Mutating a minibinder against Lectin BRA-3-like

The target is Lectin BRA-3-like from Branchiostoma floridae, possibly a single domain of it: MPVPQKIYNMSQCFVAYIMTFAVLWSTTDGMPTNKAQCPEGYTDGQFAELCFRHVRTPLPYGKAAAECDSDGGKLITDKNRAKHNYLLKRDFAMSYWVGLDDLEEENSFVWNDGEVLTDFAPFSKTYPNQQNNDCVVLSRLTDMEWLPSDCHQNFEFVCQKELLW

The starting binder is: MNIKDLTPEEKYDLAMEALAEAGKDTGVDPYEAMEAKGGKEEIESIDLSQFDGSVNSYVVYLFDKHGFTEYELLALKKIIRARQ

Folding the sequences together gives this model.
């Protein structure tokens, strides 16, 4: 909320006489308690409203997703070029799960938040006959292109939330 | 580099070079590591045409089917790319 500090420190600026003048300065300017913060256990990604929790204990995809769900988060998503470039620079792990799978319908990948794919879909070219590779990792092995993998493999993962207001 | 032109011996030699490079940090003997991947003949017999010239497809296959570690495969990719 762009206060509009003017709404709050104005008229209103009241304070003055009774408490003298000082209150104006300390109560209305850039109130730190109103800044968005990441929930407990989550780190400010310094990218959009991203908060993240990197889990270094490798787990299968379903357990990784459940771990993120357990505190109201989701597996991290990689929906556009800007976020993808951020993830490249962040370099969380050699390989890690992102919240993208085609478990419900083969070759119809869906983000864990229910959104369908857009035009941004940098899937890696891999060898043929990759049956049962329904869950996606970001991996240095494929230059951080999306690598469909066996959902029962164990990888590190990243949970995400949005900043709290 | 287009990998489709590697001879059987070149497939083995590059893999051994990668195992030796990765082994500098781990201390694992590259010949022991190769046996764990199925041995020389197994690596030499891989049909590279299935990868359509893609190094990434090849290294994913080695990861999935022959148990190369990601560390070993990053070394292999670097070696292949340095040759062209």
């Amino acid at each position: 909320m762009p206060v509009p500090q003017k709404i709050y420190n104005m008229s209103q600026c009241f304070v003055a006489y009774i408490m003298t003048f000082a209150v104006l300065w300390s109560t209305t300017d850039g109130m730190p308690t109103n800044k968005a913060q990441c929930p407990e256990g989550y780190t400010d990604g310094q990218f959009a409203e991203l908060c993240f929790r990197h889990v270094r204990t490798p787990l299968p995809y379903g357990k990784a997703a459940a771990e993120c769900d357990s505190d109201g988060g989701k597996l991290i998503t990689d929906k556009n070029r800007a976020k993808h470039n951020y993830l490249l620079k962040r370099d969380f792990a050699m390989s890690y799960w992102v919240g993208l799978d085609d478990l419900e319908e083969e070759n119809s990948f869906v983000w864990n938040d229910g959104e369908v794919l857009t035009d941004f879909a940098p899937f890696s070219k891999t060898y043929p006959n990759q049956q049962n590779n329904d869950c996606v990792v970001l991996s240095r092995l494929t230059d951080m292109e999306w690598l469909p993998s066996d959902c029962h493999q164990n990888f590190e993962f990243v949970c995400q939330k949005e900043l709290l207001w | 580099m287009n990998i489709k032109d590697l001879t059987p011996e070149e497939k083995y030699d590059l893999a051994m070079e990668a195992l030796a490079e990765a082994g500098k940090d781990t201390g694992v003997d590259p010949y022991e590591a190769m046996e764990a991947k199925g041995g020389k003949e197994e690596i030499e017999s891989i049909d590279l045409s299935q990868f359509d010239g893609s190094v990434n497809s090849y290294v994913v296959y080695l990861f999935d089917k022959h148990g190369f570690t990601e560390y070993e495969l990053l070394a292999l990719k670097k070696i292949i790319r340095a040759r062209q």

All structures and outcomes here are computed, and none has been confirmed by experiment.

Step 1. Leu74Ile, in helix 5 of the binder, leaves predicted affinity about the same. Leucine packs against the target's Met94 and Arg140; isoleucine keeps both and also reaches Leu141, while binder Phe63 picks up target Gln153. The site seems to accept either hydrophobic shape, but the added contacts bring no clear gain, and the starting design remains the current lead.

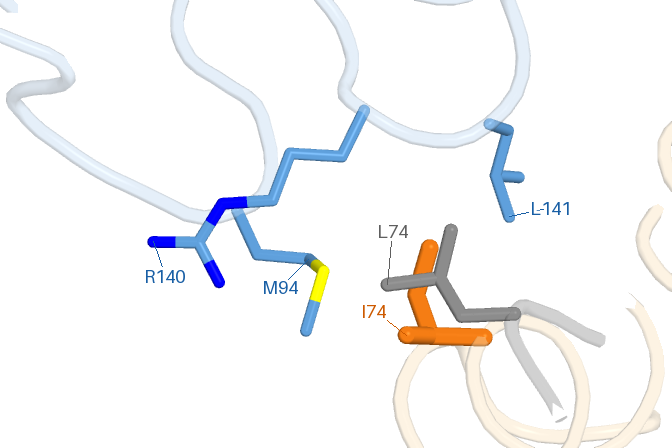
Leu74Ile beside target Met94, Arg140 and Leu141, with the old side chain gray, the new one orange and target residues blue. The close-ups each come from a single predicted structure, whose polar contacts are dashed; only those that persist from model to model count as bonds in the text.

Step 2. With Lys77His, also in helix 5, predicted affinity falls sharply. Lysine hydrogen-bonds to the backbone of target Leu141 and forms a salt bridge with Asp143, whereas the histidine variant cannot be placed reliably on the target. Histidine is shorter and mostly uncharged, so it probably cannot supply both interactions. Lys77 stays.

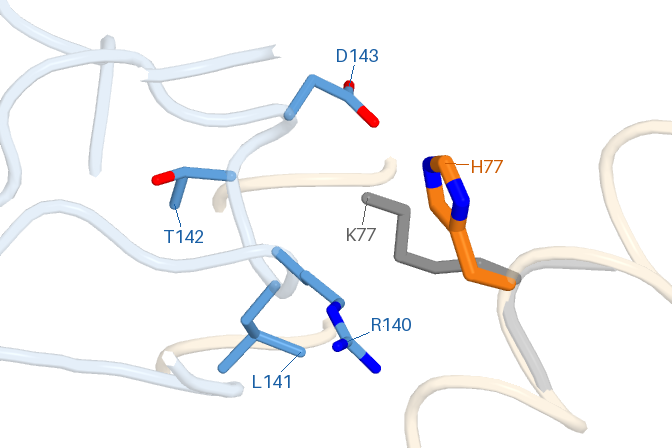
Lys77His laid onto the earlier design's pose, with target Arg140, Leu141, Thr142 and Asp143.

Step 3. Leu74Gln and Arg81Asn, both in helix 5, are together disfavored by the calculation. Gln74 still touches target Met94 but loses Arg140, and Asn81 has no lasting contact where arginine formed a salt bridge with target Asp143. Reduced packing, the missing charge pair or both could be responsible. Neither mutation is kept.

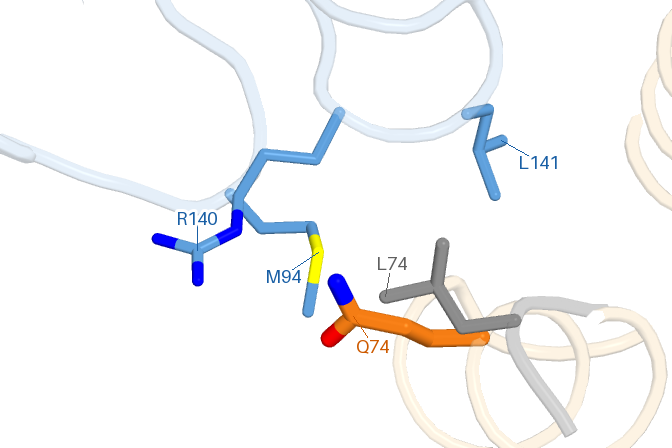
Leu74Gln with target Met94, Arg140 and Leu141.

Step 4. The Lys77Leu variant is expected to be a much weaker binder. Its position on the target is uncertain, so no new contacts can be read. Leucine can neither donate a side-chain hydrogen bond to the backbone of target Leu141 nor pair with Asp143, which suggests, as histidine did, that lysine's charged tip matters. The mutation is dropped.

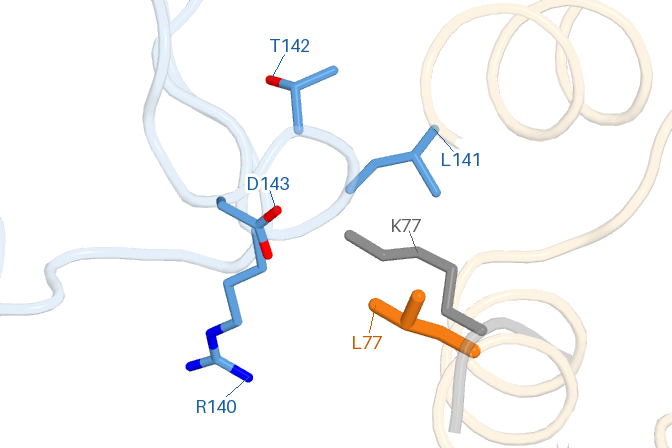
Lys77Leu overlaid on the earlier design's pose, near target Arg140, Leu141, Thr142 and Asp143.

Step 5. Leu73Ala, in helix 5, raises predicted affinity. Alanine packs against target Leu141, as leucine did. Around it, binder Leu74 gains a contact with Leu141 and binder Glu70 one with target Phe155, while binder Val59 loses touch with Leu141. The smaller side chain may let the helix settle more snugly against this hydrophobic patch. This design becomes the current lead.

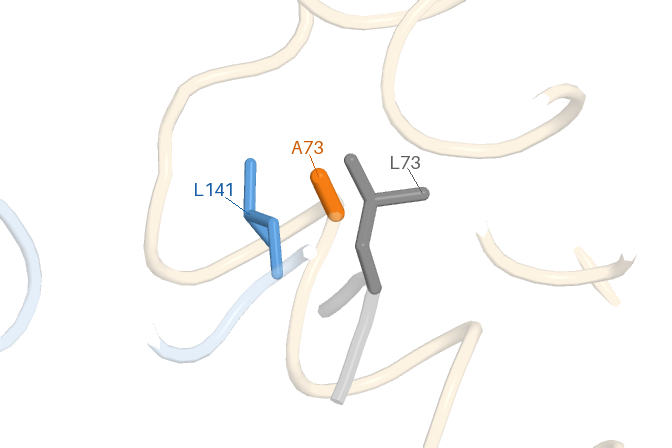
Leu73Ala next to target Leu141.

Step 6. Phe51Leu, in a binder loop, and Ser57Leu, in helix 4, are jointly predicted to be very harmful. In the current lead, Phe51 rests on target Tyr127, and Ser57 packs against target Thr126 and hydrogen-bonds to the backbone of Lys125. The double mutant yields no trustworthy binding arrangement. Loss of the aromatic ring or crowding at position 57 could explain this, but the two are not separated, and both mutations are discarded.

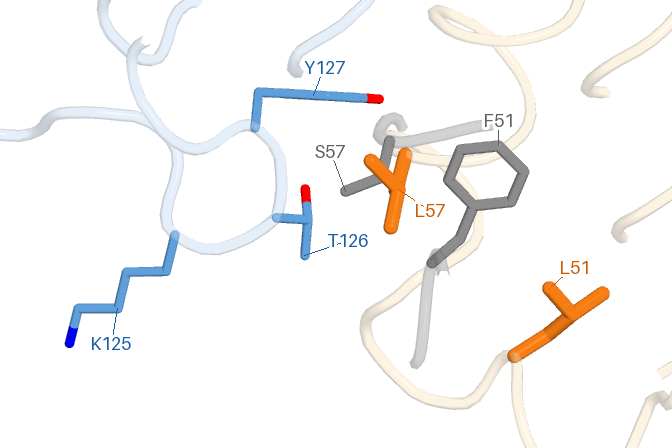
Ser57Leu and Phe51Leu with target Lys125, Thr126 and Tyr127.

Step 7. Predicted affinity is far lower with Asn56Ile in helix 4 and Glu70Val in helix 5. Asn56 hydrogen-bonds to target Asp143, while Glu70 hydrogen-bonds to target Ser95 and packs against Met94 and Phe155. After the change, the binder's placement is unresolved. Neither hydrophobic replacement can make those hydrogen bonds, a plausible cause, though the blame cannot be divided. The current lead stands.

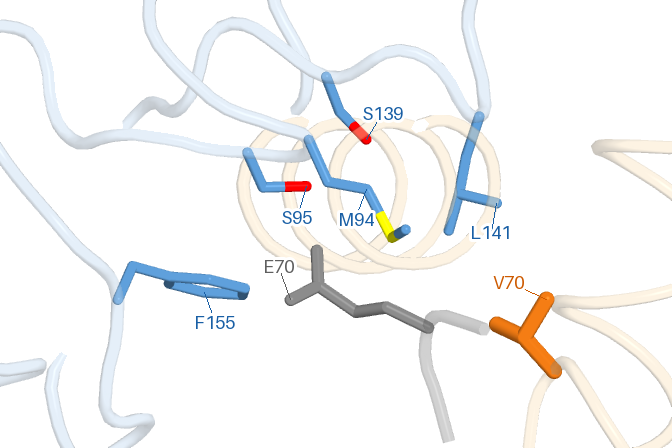
Glu70Val laid onto the earlier design's pose, among target Met94, Ser95, Ser139, Leu141 and Phe155.

Step 8. Tyr31Glu in helix 2 and Ser57Ala in helix 4 are together strongly favored by the calculation. Position 31 has no persistent contact with the target before or after. Ala57 gives up serine's hydrogen bond to the backbone of target Lys125 but still packs against Thr126, and binder Val60 and Asp64 gain packing against target Tyr127. Alanine may stabilize the helix and help it seat, or Glu31 may act indirectly; neither can be credited alone. Both join Ala73 in the current lead.

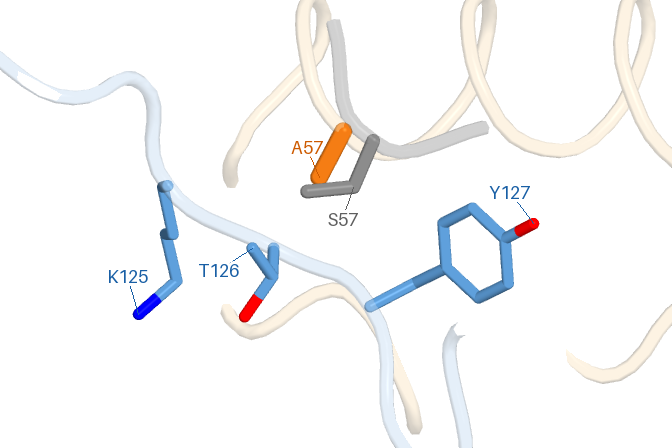
Ser57Ala beside target Lys125, Thr126 and Tyr127.

Step 9. Lys65Glu, in helix 4, is predicted to be harmless, with no clear benefit. Lysine only grazes target Tyr127, whereas glutamate packs against it and forms a hydrogen bond. Binder Val60 meanwhile loses its contact with that tyrosine, so gain and loss may cancel. The current lead keeps Lys65.

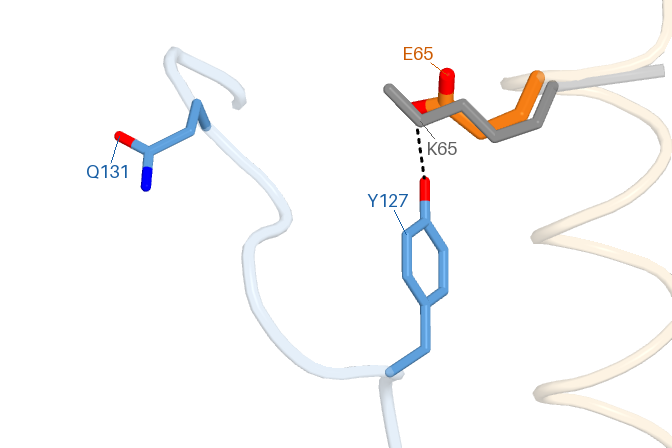
Lys65Glu with target Tyr127 and Gln131.

Step 10. Val60Tyr, in helix 4, makes predicted affinity fall steeply. Valine packs against target Tyr127, Leu141 and Leu147. Tyrosine retains Leu147 and touches Thr126, but loses Tyr127 and Leu141. The space seems to suit a compact hydrophobic group better than a large ring with a polar tip, and Val60 stays.

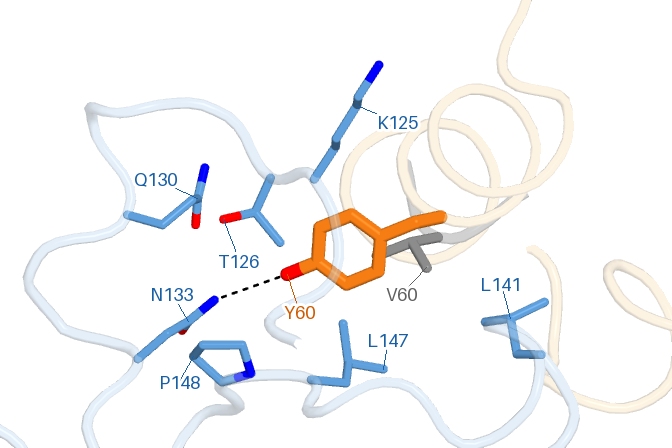
Val60Tyr among target Lys125, Thr126, Gln130, Asn133, Leu141, Leu147 and Pro148.

Step 11. Phe51Ser, in the binder loop, is strongly disfavored by the calculation. Phenylalanine lies against target Tyr127, while serine makes no stable contact. Binder Tyr61 also loses Tyr127, and a new hydrogen bond from binder Asp64 to target Asn133 does not make up the difference. The phenyl ring probably helps organize an aromatic cluster around Tyr127, which would also fit step 6. Phe51 is retained.

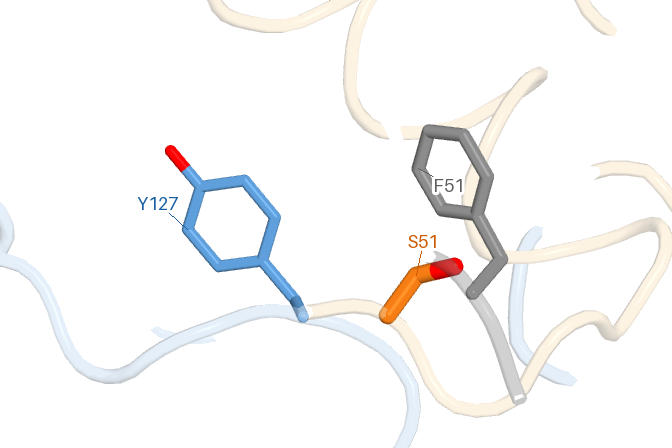
Phe51Ser with target Tyr127.

Step 12. Lys77Arg is expected to give a far weaker binder. In the current lead, lysine hydrogen-bonds to the backbones of target Arg140 and Leu141, packs against Leu141 and pairs with Asp143. Arginine preserves the charge, yet no dependable complex emerges. Taken with histidine and leucine, this suggests that the site needs lysine's reach and compact ammonium tip as well as its charge. Lysine stays.

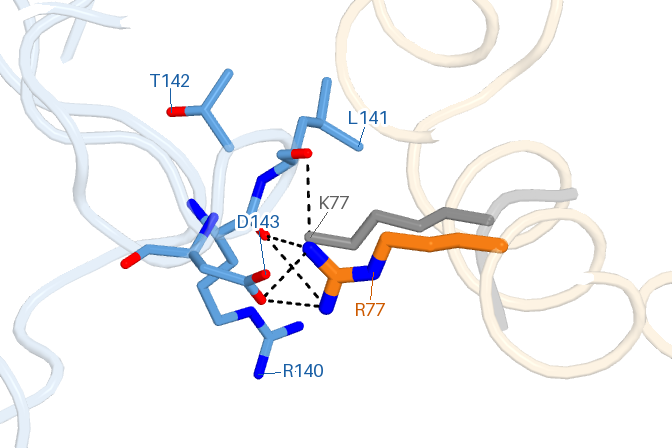
Lys77Arg near target Arg140, Leu141, Thr142 and Asp143.

Step 13. Predicted affinity is much lower with Glu70Leu, in helix 5. Leucine keeps glutamate's packing against target Met94 and Phe155 and adds Leu141, but the hydrogen bond to Ser95 disappears. The polar interaction appears to be worth more than extra hydrophobic contact, consistent with the valine-containing variant of step 7. The mutation is set aside.

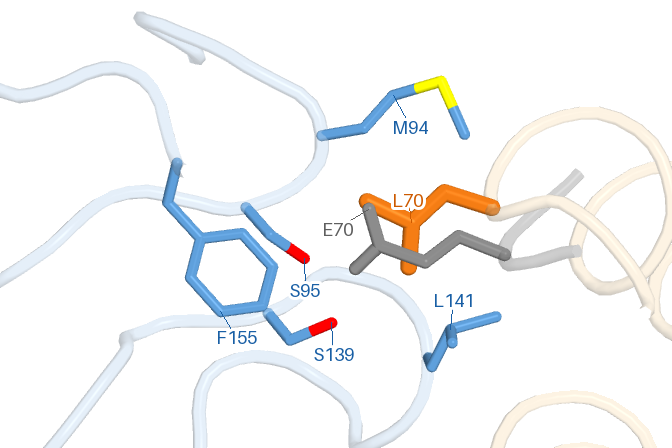
Glu70Leu among target Met94, Ser95, Ser139, Leu141 and Phe155.

Step 14. Glu44Met, in helix 3, is predicted to be helpful. Neither glutamate nor methionine holds a contact with the target, so the contacts do not explain the gain. An effect on the binder's own fold or charge is possible. Met44 is carried into the current lead.

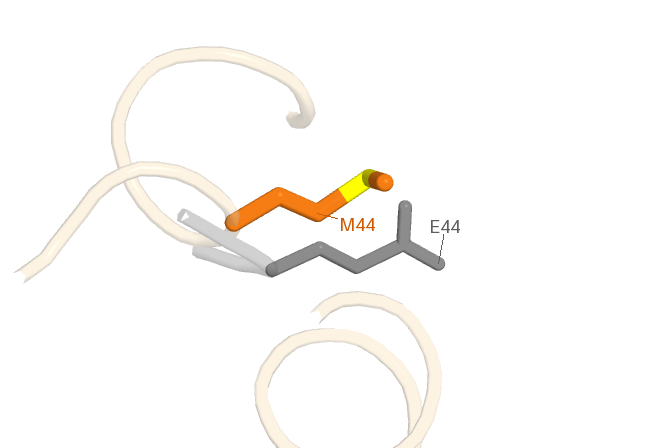
Glu44Met, with no target residue close enough to be drawn.

Step 15. With Asn56Trp, in helix 4, predicted affinity falls a long way. Asparagine packs against target Thr142 and hydrogen-bonds to Asp143, while the tryptophan variant has no well-defined position on the target. The bulky indole probably cannot reproduce the small amide's fit and hydrogen bond. It is not adopted.

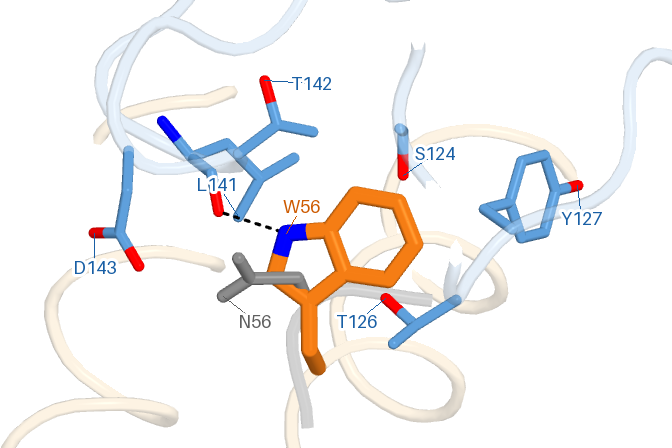
Asn56Trp with target Ser124, Thr126, Tyr127, Leu141, Thr142 and Asp143.

Step 16. Phe63Tyr, in helix 4, lowers predicted affinity. Phenylalanine packs against target Phe155. Tyrosine instead touches Leu141 and Gln153 and hydrogen-bonds to the latter. The hydroxyl may draw the ring away from a more useful aromatic contact, so Phe63 remains.

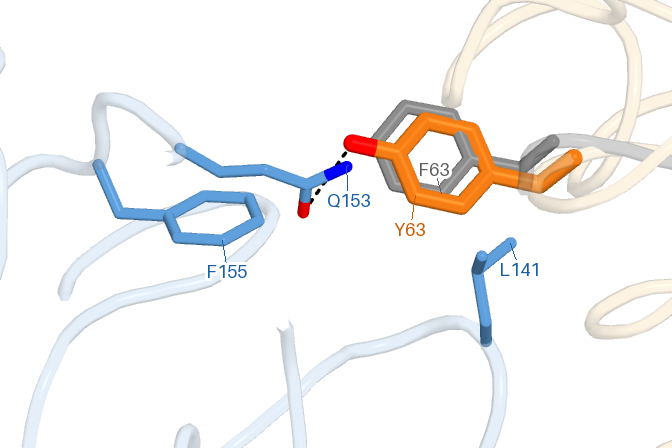
Phe63Tyr beside target Leu141, Gln153 and Phe155.

Step 17. The Asn56Asp variant is expected to be a weaker binder. Aspartate still packs against target Thr142, but the hydrogen bond to Asp143 gives way to two negative charges close together. Binder Ser54 and Lys65 also lose their contacts with target Lys125 and Tyr127, respectively. Repulsion is a likely contributor, and the isoleucine, tryptophan and aspartate variants are all consistent with a need for a small, neutral hydrogen-bond donor. Asn56 stays.

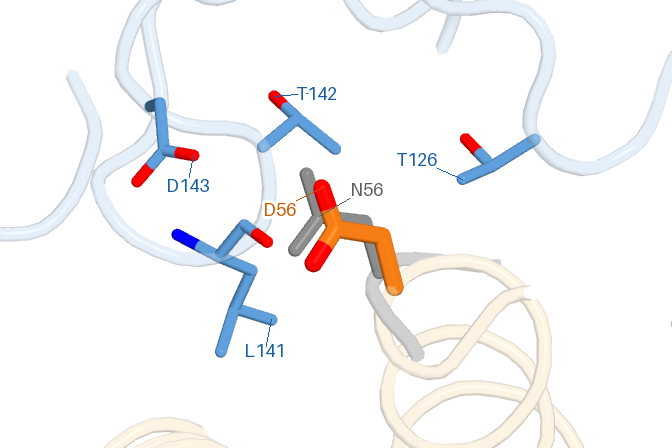
Asn56Asp with target Thr126, Leu141, Thr142 and Asp143.

The best design overall is the lead from step 14, carrying Tyr31Glu, Glu44Met, Ser57Ala and Leu73Ala. Its interface is modelled with confidence, and its predicted affinity is much higher than that of the starting design.

The final sequence is: MNIKDLTPEEKYDLAMEALAEAGKDTGVDPEEAMEAKGGKEEIMSIDLSQFDGSVNAYVVYLFDKHGFTEYEALALKKIIRARQ

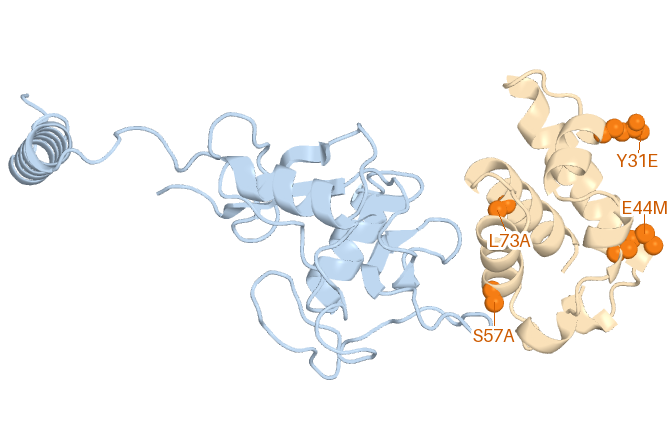
The final complex, with the target pale blue, the binder pale orange and the side chains that differ from the start as orange spheres.

Against this target, the predictions favor a binder that meets the loop from Arg140 to Asp143 with well-fitted polar groups. That means lysine at binder position 77 for the backbone and Asp143, and asparagine at 56 for Asp143. Binder Arg81 adds a salt bridge to the same aspartate, though it is never tested alone. Binder position 70 is best served by glutamate, which bonds to target Ser95 while packing against Met94 and Phe155.

For packing, the calculations favor phenylalanine at binder position 51 against target Tyr127 and at 63 against Phe155, compact valine at 60 against Leu141 and Leu147, and alanine at 73 against Leu141. Position 74 accepts leucine or isoleucine, and 65 accepts lysine or glutamate. Ala57 and Glu31 are supported only as a pair, and Met44 is favored without touching the target. The predictions argue against replacing Lys77, even with arginine, against bulk at 56 or 60, against a negative charge next to target Asp143, and against trading the hydrogen bond at 70 or the phenyl rings at 51 and 63 for other contacts.